# Fitting a nanobody to the helices of nitrogen regulatory protein P-II 1

The surface this nanobody covered on nitrogen regulatory protein P-II 1 was formed by two neighbouring helices and a short stretch of loop. One helix presented a row of acidic side chains, with alanines and a valine making a small nonpolar patch alongside. All structures and binding outcomes here were computed by a structure prediction model, not measured.

Target sequence: MKKVEAIIKPFKLEDVKEALSEVGVEGMTVVEVKGFGRQKGHTEIYRGSEYTVDFLPKVKIEVVVEDSRSETVVDAIVKAANTGKIGDGKVFVSDVLEAVRIRTGERGSDAVSGS

Starting nanobody: QVQLVESGGGLVQAGDSLRLACAASGITSSLRRMGWFRQAPGKEREYIARISIRHGFTYYADSVKGRYTISRDNAKNTAYLQMNSLKPEDTANYYCAASTVGRYSTDAESYQYWGQGTQVTVSS

Here is the predicted structure of the unmutated complex.
């Protein structure tokens, strides 16, 4: 099993959720986070005031899927989240050794599938 | 309402290609996916392929994977099914279907709109 973690711009959340639904992802977890990277150091002028942008609001989406589906899920997230500009974020894929559905005690792929 | 009209069916020989088209008309802005089903005589309707409208994600039944390609022309509200390397067992009436929900599903019941069908006959 794979865990897919995507850190994306907050305004892309709904488009990514729709893209994941379109490829058959039924469950995901969303975490509000703050990011720091290449956008740091840019000074912005907003309503006549100069601001130094430090940490930016981001959203992390977490999905656990079977190994065979991880590439499809990554591609869906990338397509939906892409603006072509700095700060679009990243997707990380990691191994999941065990998953357990709390309600039923189902383990492995049965714990993350709708079957 | 949405109306779907299939075209491009016909009689071909094994190994040939055909391209089916499904033109959607009416209130098409609500559509979120389009797909193809087929039904051979005496058999139940079988899911073949679908394309999501917003992101263009495709899915294929195992029976046609690698031989069929679904695509869509957004400007014409038309879905296409390119069928290559056709076999006699591909002989069926092919139905276009459309749904207002983009969620992945292979169930015929998840589709609200249906065409009248176009016959594809593959002779050996």
């Amino acid at each position: 099993m794979k865990k897919v973690e995507a850190i994306i711009k907050p305004f892309k959340l709904e488009d990514v959720k729709e893209a994941l639904s379109e490829v058959g992802v039924e469950g995901m977890t969303v975490v509000e986070v703050k990011g720091f990277g290449r956008q740091k150091g840019h000074t912005e002028i907003y309503r006549g005031s100069e601001y130094t942008v430090d940490f930016l609001p981001k959203v992390k989406i977490e999905v656990v899927v079977e190994d065979s589906r991880s590439e499809t899920v990554v591609d869906a997230i990338v397509k939906a989240a892409n603006t072509g500009k700095i700060g679009d974020g990243k997707v990380f894929v990691s191994d999941v050794l065990e998953a357990v559905r709390i309600r039923t005690g189902e383990r492995g792929s049965d714990a993350v599938s709708g079957s | 309402q949405v109306q779907l009209v299939e075209s491009g069916g016909g009689l071909v020989q094994a190994g040939d290609s055909l391209r089916l088209a499904c033109a959607a008309s009416g209130i098409t802005s609500s559509l979120r996916r389009m797909g193809w089903f087929r039904q051979a005589p005496g058999k139940e309707r079988e899911y073949i392929a679908r394309i999501s409208i917003r992101h263009g994600f495709t899915y294929y039944a195992d029976s046609v994977k690698g031989r069929y390609t679904i695509s869509r022309d957004n400007a014409k509200n038309t879905a296409y099914l390119q069928m290559n390397s056709l076999k006699p067992e591909d002989t069926a009436n092919y139905y276009c279907a459309a749904s207002t929900v983009g969620r992945y599903s292979t169930d015929a019941e998840s589709y609200q709109y249906w065409g009248q069908g176009t016959q594809v006959t593959v002779s050996s």

Residues are numbered sequentially along each chain, with no antibody scheme. In the starting complex, the binder's CDR2 made most of the contacts. Its R54 formed salt bridges with target D15 and E18, while its R50, S52 and H55 hydrogen bonded to target E22. Binder F57 lay against target A19, E22, V23, A76 and K79. In CDR3, R103 paired with target E26, and Y104 rested on target V23 and G24 with a main-chain hydrogen bond to S21.

Each mutant was made from, and compared with, the best design at that point, called the parent.

## 1. Position 57

Swapping F to T at position 57 was predicted to make binding far weaker. The phenyl ring had spanned both target helices, from A19 and V23 to A76 and K79. With threonine, the binder could not be placed reliably, probably because a short, partly polar side chain could not cover that patch. The parent was kept.

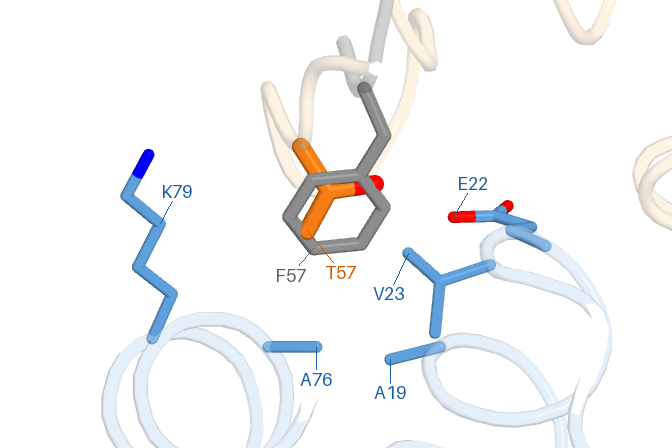
F to T at position 57, with the old side chain in gray, the new one in orange, and target A19, E22, V23, A76 and K79 in blue. In every panel, a dashed line is a polar contact in that particular model; the description keeps to bonds found in a majority of the models.

## 2. Position 57

The next mutant carried F to L at position 57; predicted binding was diminished. Leucine still touched target A19, V23 and A76, but no longer E22 or K79, and the backbone of binder H55 lost its hydrogen bond to target K79. Leucine thus fared better than threonine, but hydrophobicity alone seemed insufficient without the reach of the ring. F57 stayed.

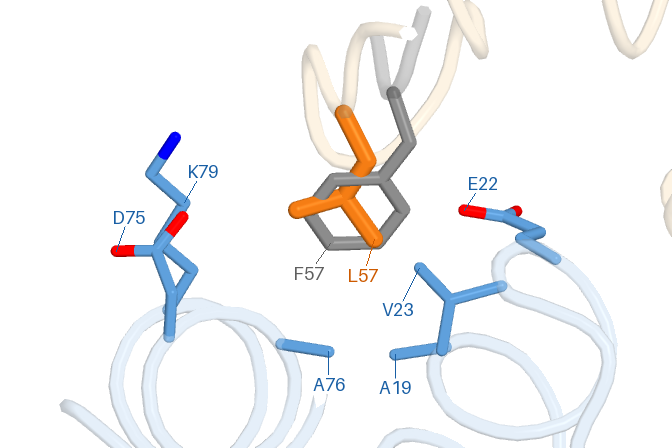
F to L at position 57, with target A19, E22, V23, D75, A76 and K79.

## 3. Positions 54, 57, 103 and 104

With R to Y at position 54, F to Y at 57, R to Y at 103 and Y to K at 104, the binder was expected to grip far more loosely than the parent. No dependable complex emerged, and the swaps were dropped. Removing the arginines that paired with target D15, E18 and E26 was a plausible cause, though the other swaps may have contributed.

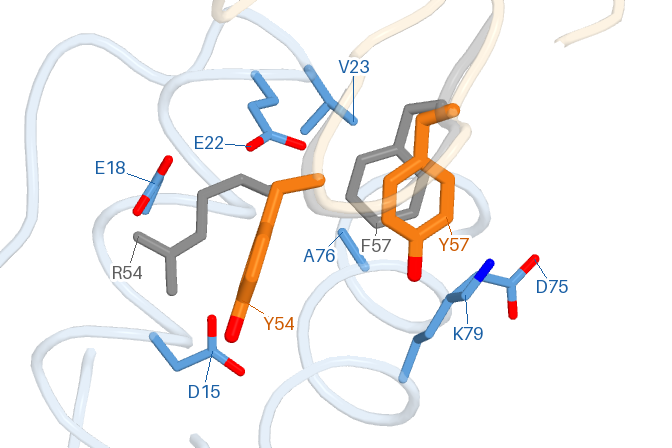
F to Y at position 57 and R to Y at 54, laid onto the parent's pose, with target D15, E18, E22, V23, A76 and K79.

## 4. Positions 50, 52, 54 and 104

As a result of R to I at position 50, S to G at 52, R to K at 54 and Y to F at 104, much predicted affinity was lost. The binder's position became uncertain. Neither isoleucine nor glycine could supply the side-chain hydrogen bonds that R50 and S52 had made to target E22, and lysine may have bridged target D15 and E18 less well than arginine. No single swap could be blamed, and the parent stood.

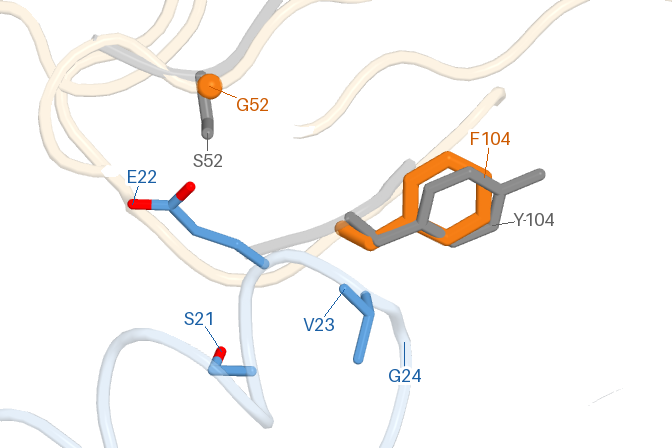
Y to F at position 104 and S to G at 52, with target S21, E22, V23 and G24.

## 5. Positions 52 and 104

Introducing S to H at position 52 and Y to S at 104 was predicted to weaken binding greatly. There was no settled pose to inspect. Histidine may have been too bulky for the spot beside target E22, while serine gave up the ring that had covered target V23 and G24. Neither was kept.

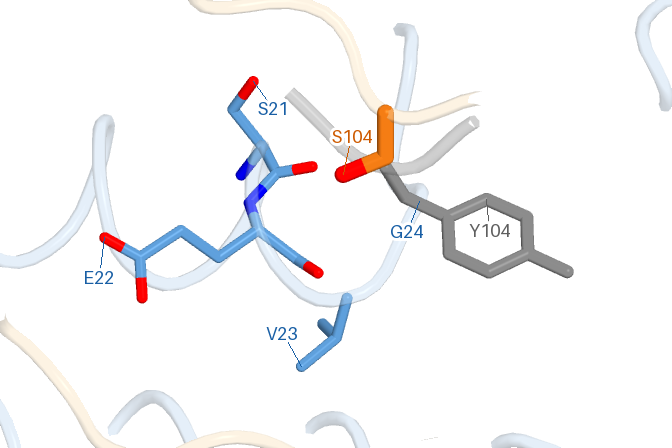
Y to S at position 104, overlaid on the parent's pose, with target S21, E22, V23 and G24.

## 6. Positions 52, 102, 103 and 104

This mutant combined S to Y at position 52, G to N at 102, R to K at 103 and Y to R at 104; modelled binding was sharply diminished. It found no convincing placement and was set aside. A large side chain at 52 might again have crowded target E22, but its effect could not be separated from the CDR3 changes.

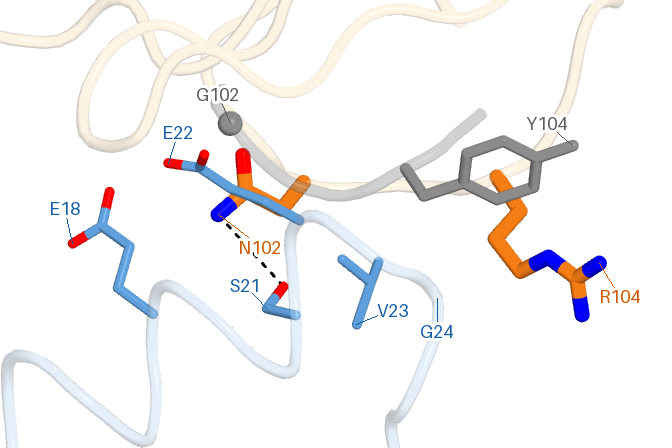
Y to R at position 104 and G to N at 102, with target E18, S21, E22, V23 and G24.

## 7. Positions 33, 52, 102 and 104

Once R to A at position 33, S to G at 52, G to A at 102 and Y to R at 104 were made, the binder was expected to grip more tightly than the parent. Its A102 now packed against target E18. Its R104 preserved the tyrosine's contacts with target S21, V23 and G24 and added a hydrogen bond to the V23 backbone, despite lying near the target's positively charged R69. Binder G52 only grazed target E22, and position 33 made no lasting contact before or after.

The CDR2 hydrogen bonds also rearranged. R50 and the H55 side chain let go of target E22, and the R54 backbone bonded to it instead. Binder H55 settled against target D15, switching its hydrogen bond there to the backbone. Removing the serine side chain may have given the glutamate access to the loop's main chain, but no swap was tested alone, and G52 and R104 had each appeared in a much poorer combination. All four swaps passed into the new parent.

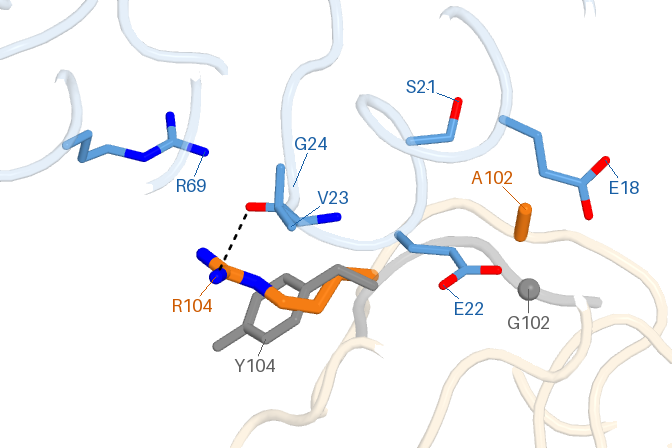
Y to R at position 104 and G to A at 102, with target E18, S21, E22, V23, G24 and R69.

## 8. Position 55

With H to K at position 55, predicted affinity was lost. Lysine formed a salt bridge with target D15 but gave up histidine's contacts with target K79 and A80. Binder R54 also lost its own bridge to D15, and binder A102 came away from target E18. The new ion pair seemed merely to replace an existing one, at a cost in packing. The parent was retained.

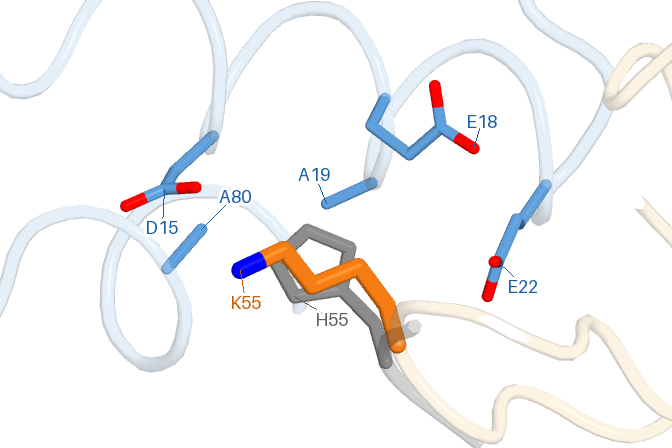
H to K at position 55, with target D15, E18, A19, E22 and A80.

## 9. Positions 54 and 104

Swapping R to D at both positions 54 and 104 was predicted to make binding far weaker. No trustworthy complex was found, and the mutant was discarded. Aspartate at 104 might have suited target R69, but at 54 it replaced a salt bridge with a negative charge facing target D15 and E18. Repulsion from this acidic helix was a likely explanation.

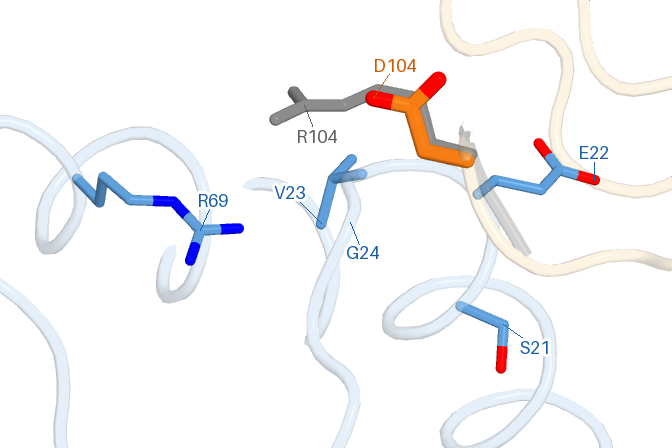
R to D at position 104, laid onto the parent's pose, with target S21, E22, V23, G24 and R69.

## 10. Positions 52, 53, 54 and 104

The mutant had G to N at position 52, I to F at 53, R to K at 54 and R to H at 104; computed binding was greatly diminished. Its pose was unresolved. The swaps added bulk where the binder had skimmed target E22 and removed arginines engaged with target D15 and V23, and either change could have hurt. None was carried forward.

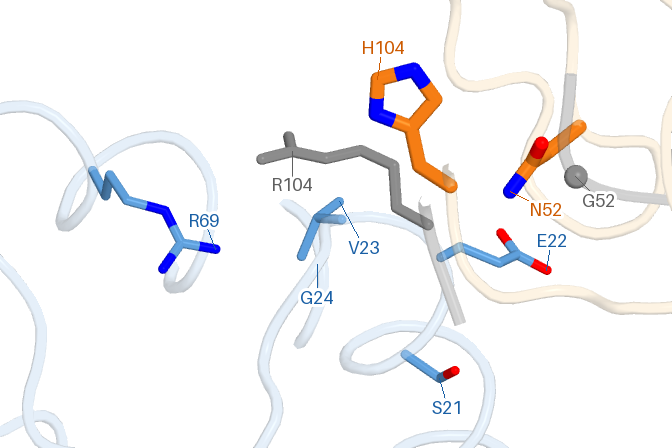
R to H at position 104 and G to N at 52, with target S21, E22, V23, G24 and R69.

## 11. Positions 32, 53, 54 and 57

After R to W at position 32, I to L at 53, R to T at 54 and F to I at 57, the predicted grip was far looser than the parent's. The binder had no clear docking position. R32 and I53 had been marginal contacts, so the likelier costs were the R54 salt bridge to target D15 and the F57 ring between the helices. The parent remained.

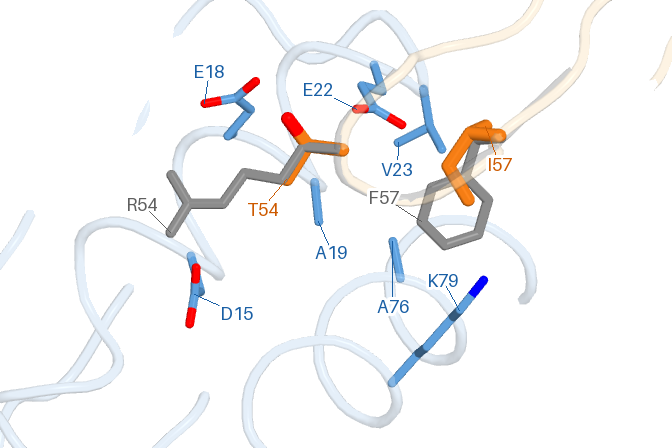
F to I at position 57 and R to T at 54, overlaid on the parent's pose, with target D15, E18, A19, E22, V23, A76 and K79.

## 12. Positions 100 and 101

As a result of T to R at position 100 and V to S at 101, predicted affinity was gained. Neither CDR3 position touched the target consistently, before or after, so direct contacts did not explain the gain. Extra positive charge near an acidic surface, or a change in the loop's preferred shape, may have helped. Both swaps were carried forward.

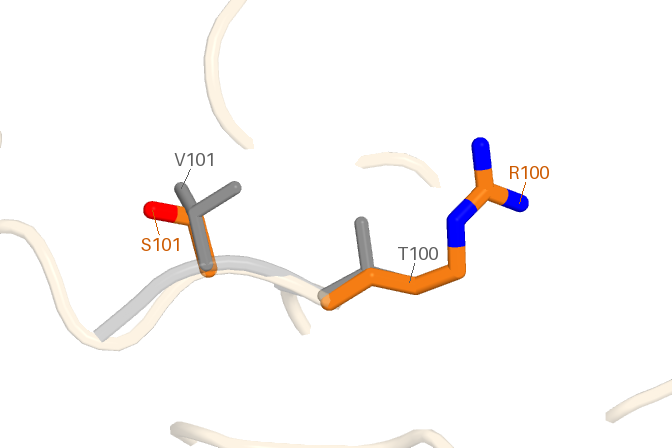
T to R at position 100 and V to S at 101, with no target residue near enough to be drawn.

## 13. Positions 57, 102, 103 and 104

Introducing F to W at position 57, A to K at 102, R to N at 103 and R to L at 104 was predicted to leave binding about the same. Tryptophan kept target E22, V23 and A76 while trading A19 and K79 for T72 and D75. Binder K102 still lay against target E18, but N103 lost target E26, and L104 touched target E22 in place of V23 and G24.

Elsewhere, binder Y59 took over those last two residues, R50 bonded to the backbone of target S21, and H55 left target A80. Gains and losses apparently cancelled, and the parent was kept.

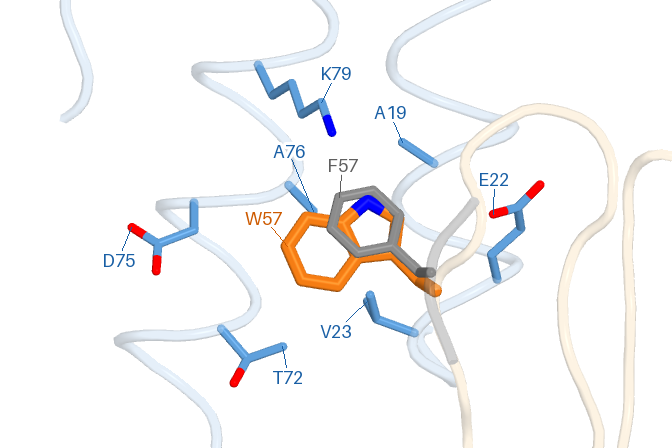
F to W at position 57, with target A19, E22, V23, T72, D75, A76 and K79.

## 14. Positions 52, 57, 102 and 104

This mutant carried G to L at position 52, F to V at 57, A to M at 102 and R to F at 104; predicted binding fell steeply. It could not be docked with confidence and was dropped. Leucine may have obstructed target E22, and valine probably covered too little of the nonpolar patch, in keeping with the single swaps at 57.

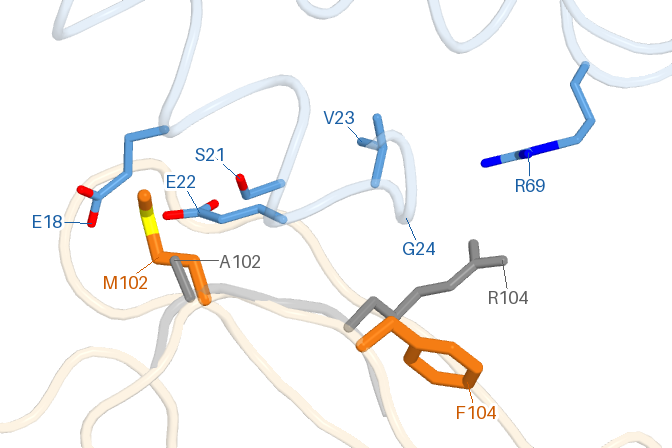
R to F at position 104 and A to M at 102, laid onto the parent's pose, with target E18, S21, E22, V23, G24 and R69.

## 15. Position 55

Once H to F at position 55 was made, the binder was expected to hold the target more tightly than the parent did. Phenylalanine packed against the same target residues, D15, E18, A19, E22 and A80, and its backbone still bonded to E22 and K79. The side-chain hydrogen bond to the D15 backbone disappeared, and binder F57 exchanged target A19 for D75.

That hydrogen bond was evidently dispensable. A larger, less polar ring probably made a better match for the alanines and the aliphatic stems of the acidic residues. This mutant became the parent.

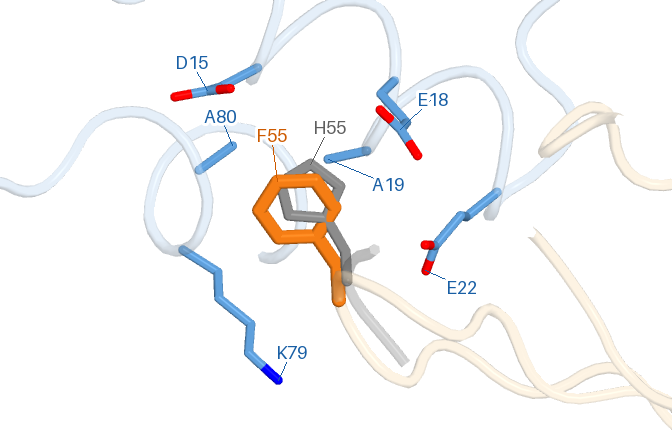
H to F at position 55, with target D15, E18, A19, E22, K79 and A80.

## 16. Positions 52, 54, 56 and 104

Following G to R at position 52, R to D at 54, G to L at 56 and R to S at 104, a great deal of predicted affinity was lost. No reliable pose remained. Replacing the glycines may have distorted the turn whose backbone held target E22, while aspartate at 54 would have faced the target's acidic D15 and E18. The parent was unchanged.

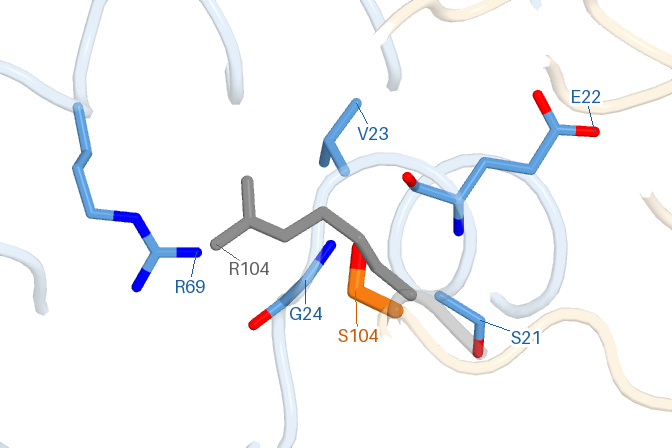
R to S at position 104, overlaid on the parent's pose, with target S21, E22, V23, G24 and R69.

## 17. Positions 32, 54, 56 and 102

Swapping R to Y at position 32, R to T at 54, G to S at 56 and A to Y at 102 was predicted to make binding much weaker. In the parent, R32 and R54 both formed salt bridges with target E18, and A102 packed against it. Changing these partners together plausibly explained why the mutant had no well-defined placement, though serine in the CDR2 turn may also have mattered. It was not retained.

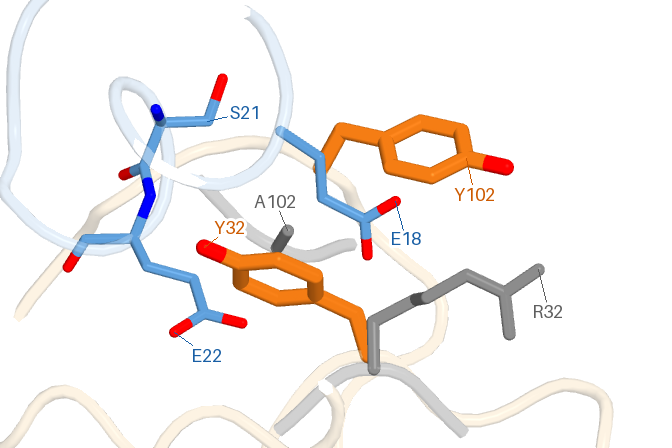
A to Y at position 102 and R to Y at 32, laid onto the parent's pose, with target E18, S21 and E22.

## 18. Position 55

The mutant had F to R at position 55; modelled binding was severely diminished. Arginine formed salt bridges with target D15, E18 and E22, but lost the ring's packing against D15, E18 and A80. The backbones of binder residues 54, 55 and 56 also released target E22. As with lysine here, exposed ion pairs seemed a poor exchange for a close fit. F55 stayed.

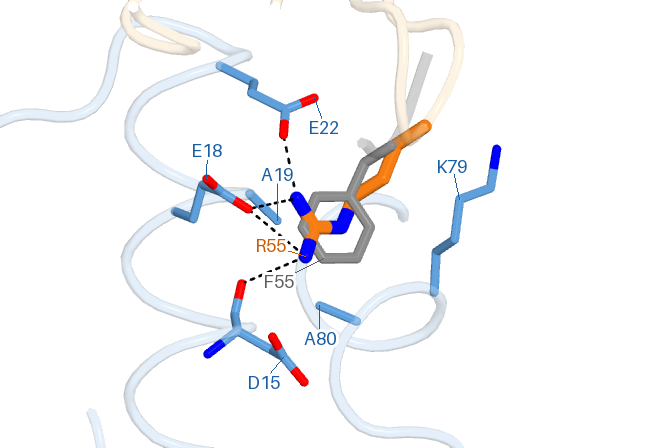
F to R at position 55, with target D15, E18, A19, E22, K79 and A80.

## 19. Positions 53, 55, 57 and 104

With I to V at position 53, F to M at 55, F to V at 57 and R to F at 104, the expected grip was far looser than the parent's. Binder V53, like the isoleucine, only brushed target E22. Methionine shifted toward target V23, A76 and K79, ground formerly covered by F57, and left D15, E18 and A80. Binder V57 reached only target V23, F104 made no stable contact, and A102 lost target E18. The smaller side chains apparently could not replace the paired rings, though losing R104 may have mattered too. The parent stood.

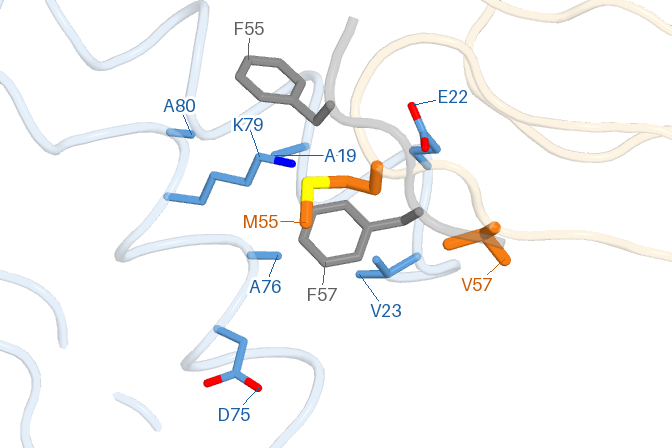
F to M at position 55 and F to V at 57, with target A19, E22, V23, D75, A76, K79 and A80.

## The resulting design and what the target wants

The best design was mutant 15, with a confidently modelled interface and far better predicted binding than the starting nanobody. It carried R to A at position 33, S to G at 52, H to F at 55, T to R at 100, V to S at 101, G to A at 102 and Y to R at 104.

Final nanobody: QVQLVESGGGLVQAGDSLRLACAASGITSSLRAMGWFRQAPGKEREYIARIGIRFGFTYYADSVKGRYTISRDNAKNTAYLQMNSLKPEDTANYYCAASRSARRSTDAESYQYWGQGTQVTVSS

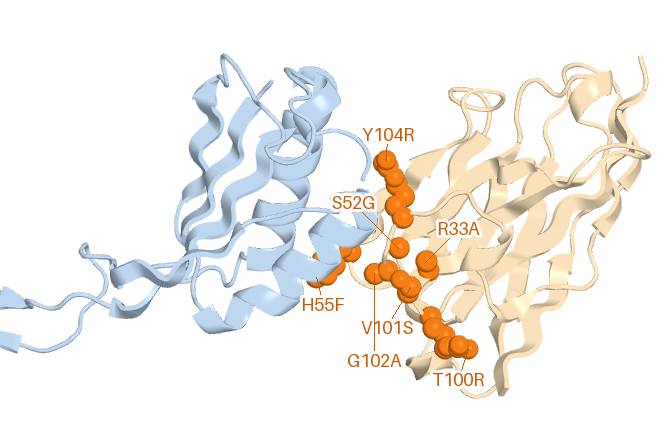
The whole final complex, with the target in pale blue, the binder in pale orange and the side chains that differ from the start as orange spheres.

The predictions most clearly favored aromatic rings at binder positions 55 and 57, covering the patch around target A19, V23, A76 and A80. They also favored a compact CDR2 turn, with glycines at 52 and 56, whose backbone from 54 to 57 hydrogen bonded to target E22.

Around that core, the favored binder placed R54 against target D15 and E18, R32 against E18, and R103 against E26. Its small A102 packed on target E18, and its long R104 lay along target S21, V23 and G24. These preferences and the glycines rested on combined swaps and were less certain, especially in CDR3, where a different set of residues did about as well alongside W57.

The predictions argued against smaller, nonaromatic side chains at 57 and against lysine or arginine at 55, even when these made new salt bridges. More tentatively, they disfavored bulk at 52 and any loss of arginine at 54. On this acidic surface, they favored positive charge around the rim, with ring packing and backbone hydrogen bonds at the centre.